User: A phenylalanine flanked by isoleucines marks a binding site on the PqqD family protein from Victivallales. How does this 90-residue minibinder meet it?

Target: MTRAGFSAIYRDEKEIGAILFNAETGESYGLNPVAKAIWEGASAGVGREGIFEMLRQRFAGVPESARNDIDELINMLLNKGFLQNVPENNGGI

Starting binder: SVEEALKKLQRIAQFRGFKIIDIFPEEDDPEYEKEFEKLQIRFFKDLLKEMEEELQKDPKLSKKEKKKVKKFVKEAIKELEELEKELEES

Expert: All structures and binding effects here are computed predictions, not measurements. The binder's first two helices surround target F21, its strand pairs with the backbone of target G30 and N32, and the following loop rests against target V34 and A35. Each mutant is compared with the parent, the best design so far.

User: What do I20V and F36M do?

Expert: Predicted affinity is about the same, so the parent stays. Binder strand position 20 only grazes the target either way. In helix 2, methionine keeps phenylalanine's contacts with target I16 and G30 but loses A18 and L31.

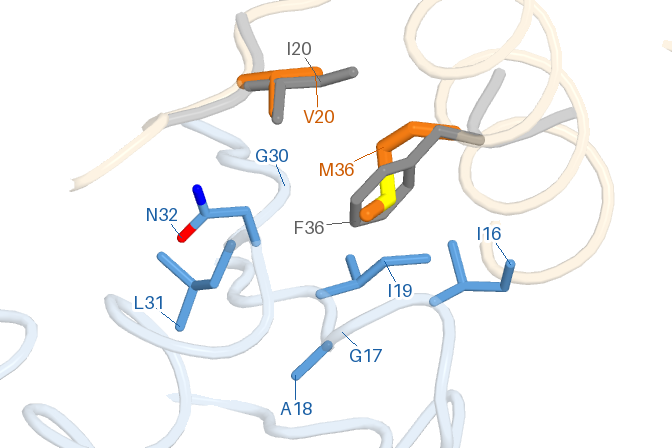
F36M and I20V near target I16, G30 and N32, with old side chains gray, new ones orange and target residues blue. Only one of the repeated predictions is pictured each time, with dashes for its possible hydrogen bonds; the discussion ignores those that don't recur across predictions.

User: And I23L with Q40R?

Expert: The pair is predicted to boost binding and carries forward. Binder loop residue 23 keeps its hold on target N32, V34 and A35 while trading L73 for D69. In helix 2, R40 still hydrogen-bonds to target S28 but leaves I19. Binder F18 also settles against target S28 and Y29. Neither substitution can be credited alone.

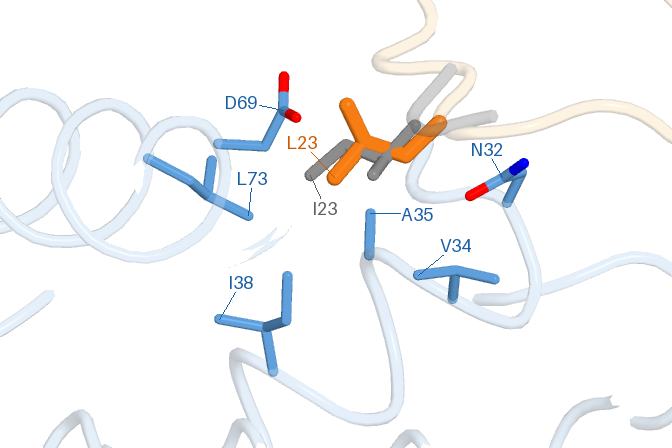
I23L among target V34, A35, D69 and L73.

User: What about K8M and I20N?

Expert: Predicted binding is weaker, and both are dropped. In helix 1, methionine still touches target A23 but cannot form lysine's salt bridge with target E24. Asparagine loosens the strand's packing against target G30. Either loss could matter.

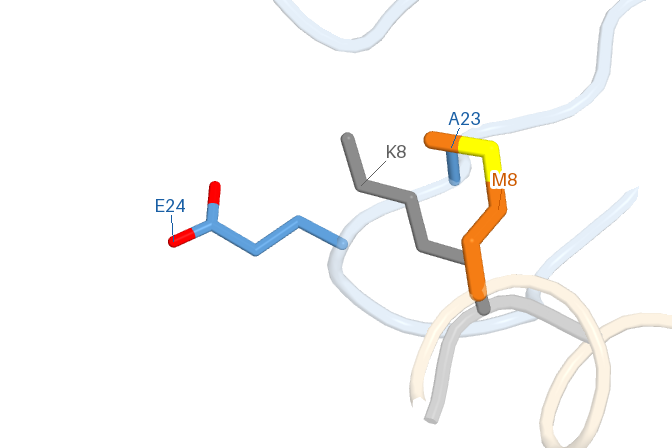
K8M beside target A23 and E24.

User: P25Q with L39Y?

Expert: Expected affinity hardly moves, so neither is kept. Tyrosine in helix 2 covers target E13 and I16 just as leucine does, while binder loop position 25 gives up only a glancing touch on target N32.

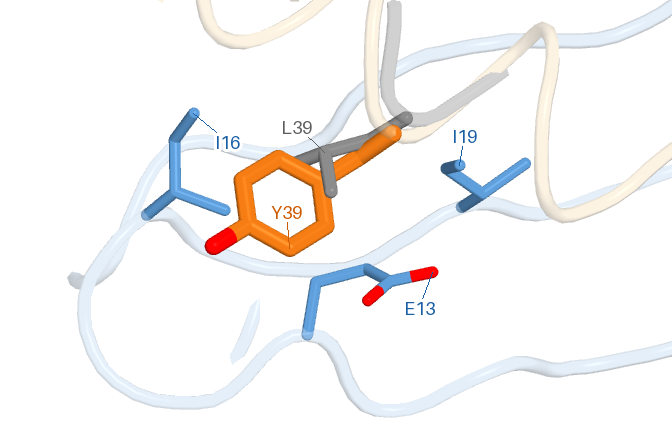
L39Y near target E13, I16 and I19.

User: Suppose F36M comes with F44A.

Expert: The modelled interface improves, making this the parent. Both helix 2 side chains shrink: M36 retains only target I16 and G30, and A44 no longer reaches target F21. Binder Y32 gains contact with target N32, but the contacts do not readily explain the improvement.

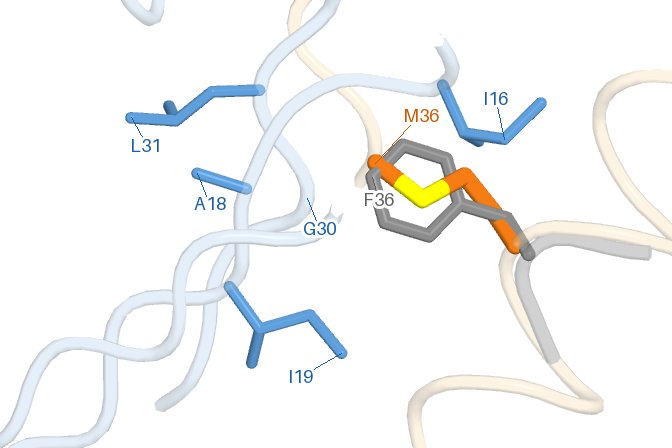
F36M near target I16, A18, G30 and L31.

User: How do G17K and D29Q fare?

Expert: Predicted binding is essentially unchanged, and the parent stands. Where glycine only brushes target S28, binder K17 makes hydrogen bonds with the backbone of target T25 and S28 and lies against G26 and E27, without evident benefit. Binder position 29, also in a loop, stays off the target.

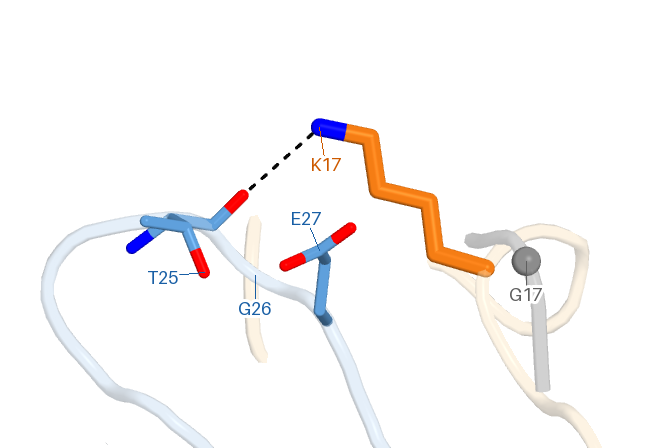
G17K beside target T25, G26 and E27.

User: A76Y?

Expert: Predicted affinity stays level, so alanine remains. Neither residue at this helix 3 position makes lasting contact with the target.

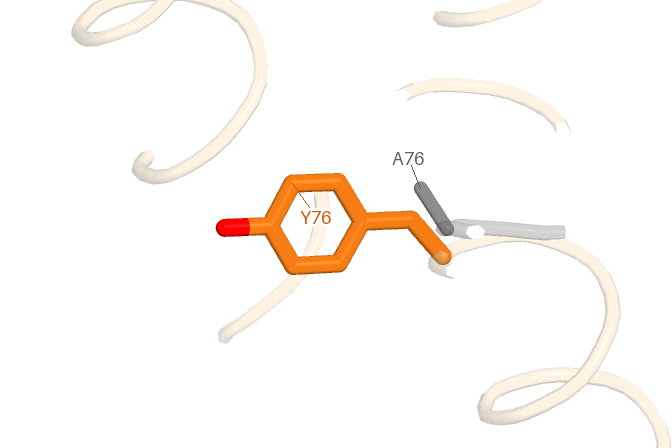
A76Y, with no target residue close enough to draw.

User: What happens with I12L and L23E?

Expert: They are expected to reduce affinity and are discarded. In helix 1, L12 still meets target F21, though binder L47 loses it. Glutamate keeps the loop's contacts with target N32, V34 and A35 but brings a negative charge near target D69. Repulsion is a plausible cause, although I12L may contribute.

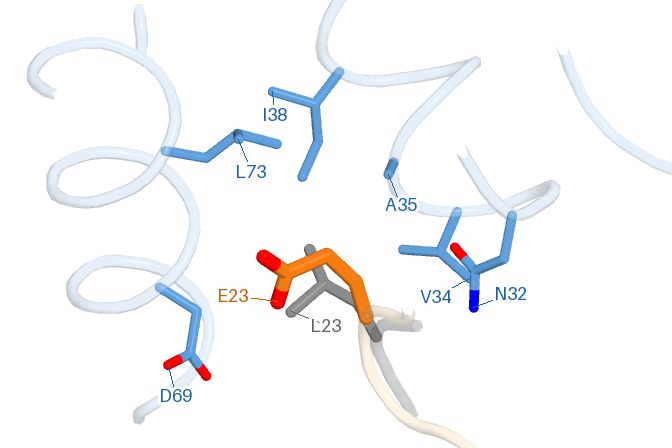
L23E among target V34, A35, D69 and L73.

User: And F24N?

Expert: The modelled interface deteriorates, so phenylalanine stays. Its ring lies against target P63, A66 and D69, whereas the small, polar asparagine merely skims target N32. Binder L23 also loses its backbone hydrogen bond to target N32, suggesting that the ring helps seat the whole loop.

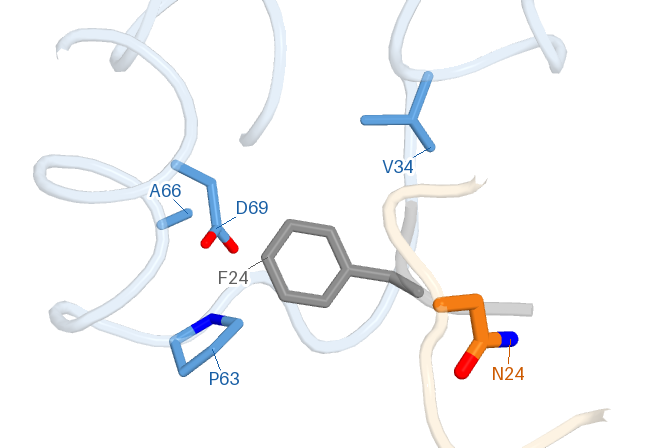
F24N near target P63, A66 and D69.

User: What does I20V do alone?

Expert: It leaves predicted binding much as it is and is not adopted. Both side chains are beta-branched, which suits a strand, and both only graze target G30.

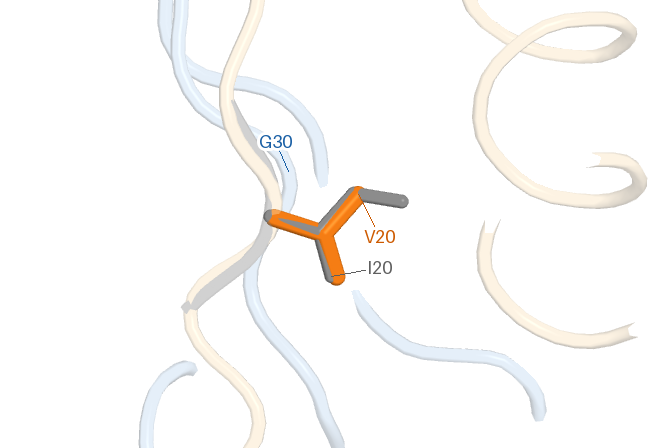
I20V beside target G30.

User: L23I together with Y32W?

Expert: Predicted affinity is lower, and the parent is retained. Isoleucine, branching closer to the backbone, lacks leucine's contact with target D69. In helix 2, tryptophan keeps the hydrogen bond to the backbone of target I16, but its packing shifts from that residue to target L31. Their effects cannot be separated.

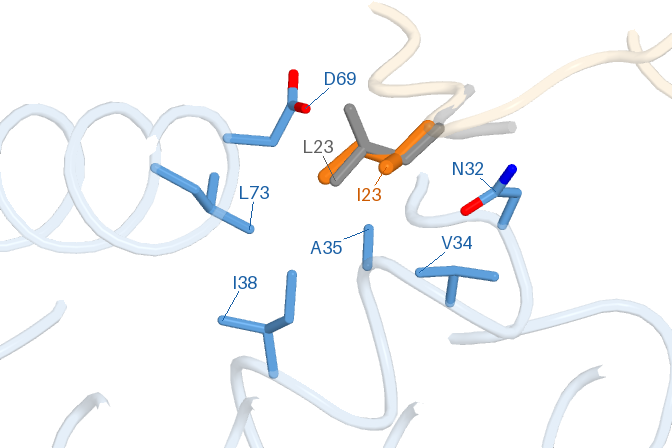
L23I among target N32, V34, A35 and D69.

User: How about K8L?

Expert: This substitution is expected to enhance affinity, and the mutant becomes the parent. The lysine it replaces now scarcely reaches target E24, while leucine nestles against target A23. Nonpolar packing may pay when there is no salt bridge to lose. The earlier K8M also touches that alanine, but it costs a salt bridge and comes with I20N.

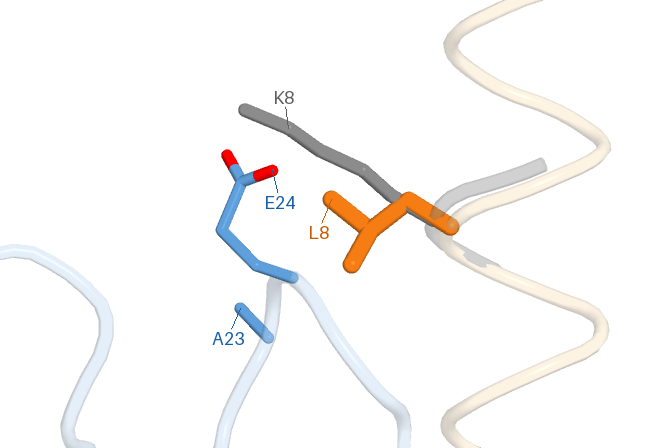
K8L beside target A23 and E24.

User: E37K and E54A?

Expert: The modelled interface is about as good as before, and neither carries forward. Both remove negative charge from helix 2, at positions that do not engage the target before or after.

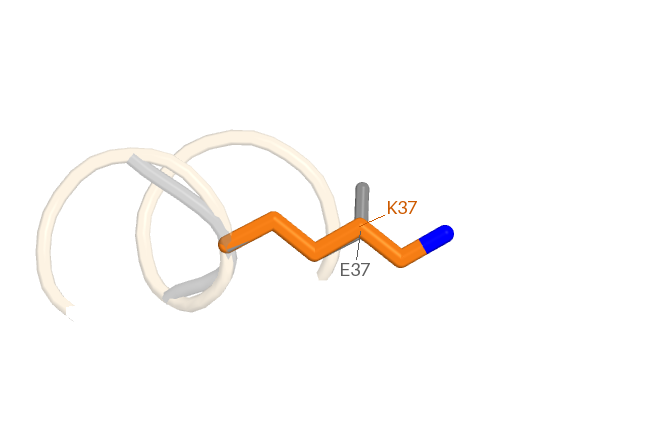
E37K, with no target residue near enough to show.

User: D29Q with E52D?

Expert: No real change in affinity is predicted, so the parent stays. These binder positions, in a loop and in helix 2, have no stable target partner with either side chain.

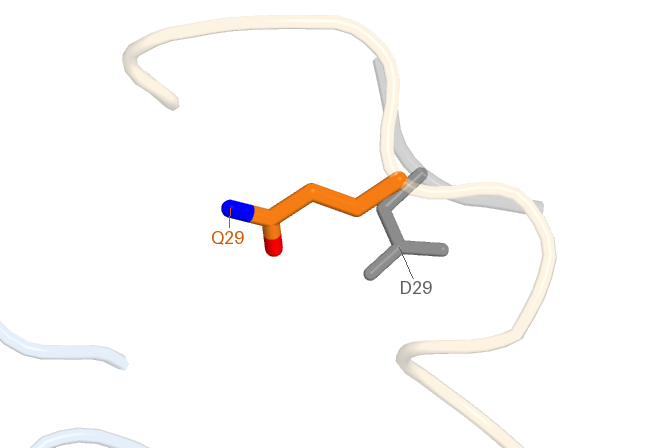
D29Q, with no target residue within drawing range.

User: What follows from R16I and L23A?

Expert: They are predicted to diminish binding greatly and are rejected. Alanine keeps only target A35, losing leucine's packing on V34 and D69 and the backbone hydrogen bond to N32. Nearby, binder I21 lets go of target A35, and binder D22 of target N32. Binder loop position 16 loses just a faint touch on target G26, so L23A seems the likelier cause, though it is not isolated.

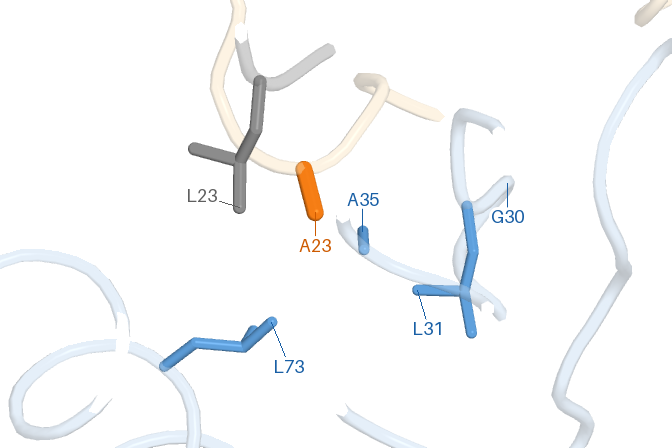
L23A near target G30, L31, A35 and L73, with the old binder laid onto the new pose.

User: And F43I?

Expert: Modelled binding is weaker, so F43 remains. From helix 2, its ring spans target I9, R11, I19 and F21. Isoleucine reaches only target R11 and E13, and binder D46 loses its salt bridge with target R11. The shorter side chain probably cannot cover this hydrophobic face of the sheet.

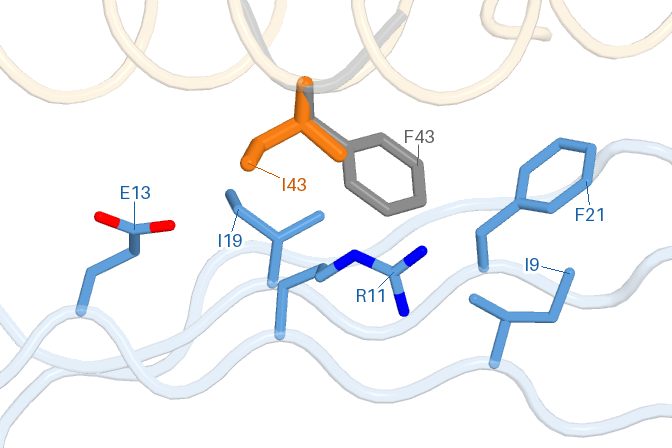
F43I among target I9, R11, E13, I19 and F21.

User: K19F?

Expert: Predicted affinity is lower, and lysine is kept. Either residue on the binder's strand lies against target Y29 and pairs with the backbone of target G30, so the contacts leave this result unexplained.

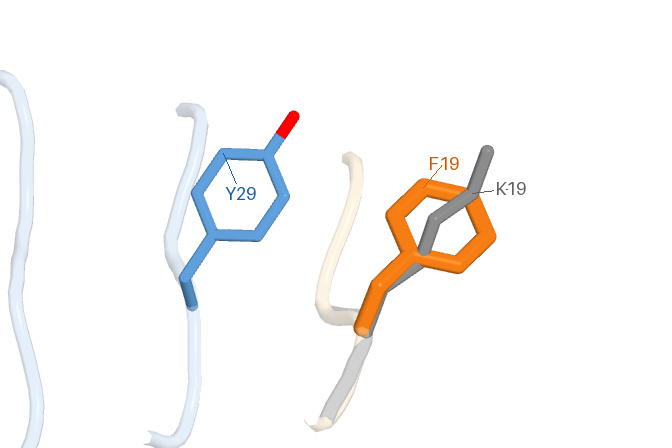
K19F beside target Y29.

User: Which design is best overall?

Expert: The one carrying K8L, I23L, F36M, Q40R and F44A. Its predicted binding is far stronger than the starting design's, and its interface is modelled with confidence.

Final binder: SVEEALKLLQRIAQFRGFKIIDLFPEEDDPEYEKEMEKLRIRFAKDLLKEMEEELQKDPKLSKKEKKKVKKFVKEAIKELEELEKELEES

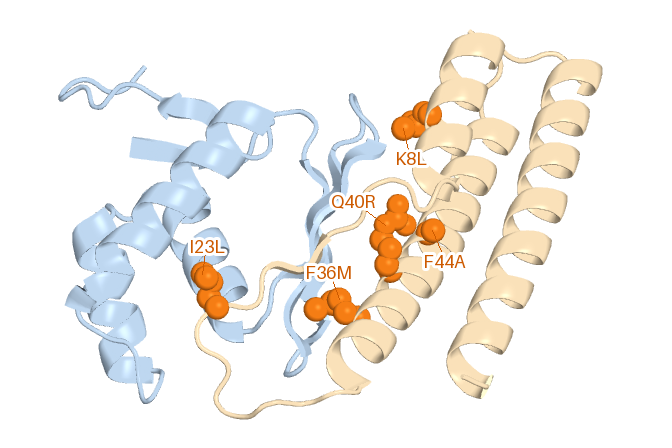
The final complex, with the target pale blue, the binder pale orange and side chains that differ from the start as orange spheres.

User: What does this target want from a binder?

Expert: The predictions favor a strand in which binder K19 and I21 pair with the backbone of target G30 and N32, followed by a loop with substantial hydrophobic side chains: leucine at 23 against target V34 and A35, and phenylalanine at 24 against target P63 and A66. On helix 2, they favor an aromatic ring at 43 over target I9, I19 and F21, with binder Y32, M36 and L39 around target I16. Leucine suits binder position 8 beside target A23, and position 44 needs no bulk.

They disfavor a small polar residue at binder position 24, isoleucine at 43 and phenylalanine at 19. Paired substitutions also argue, less directly, against a tiny or acidic side chain at 23. Changes away from the interface make little predicted difference.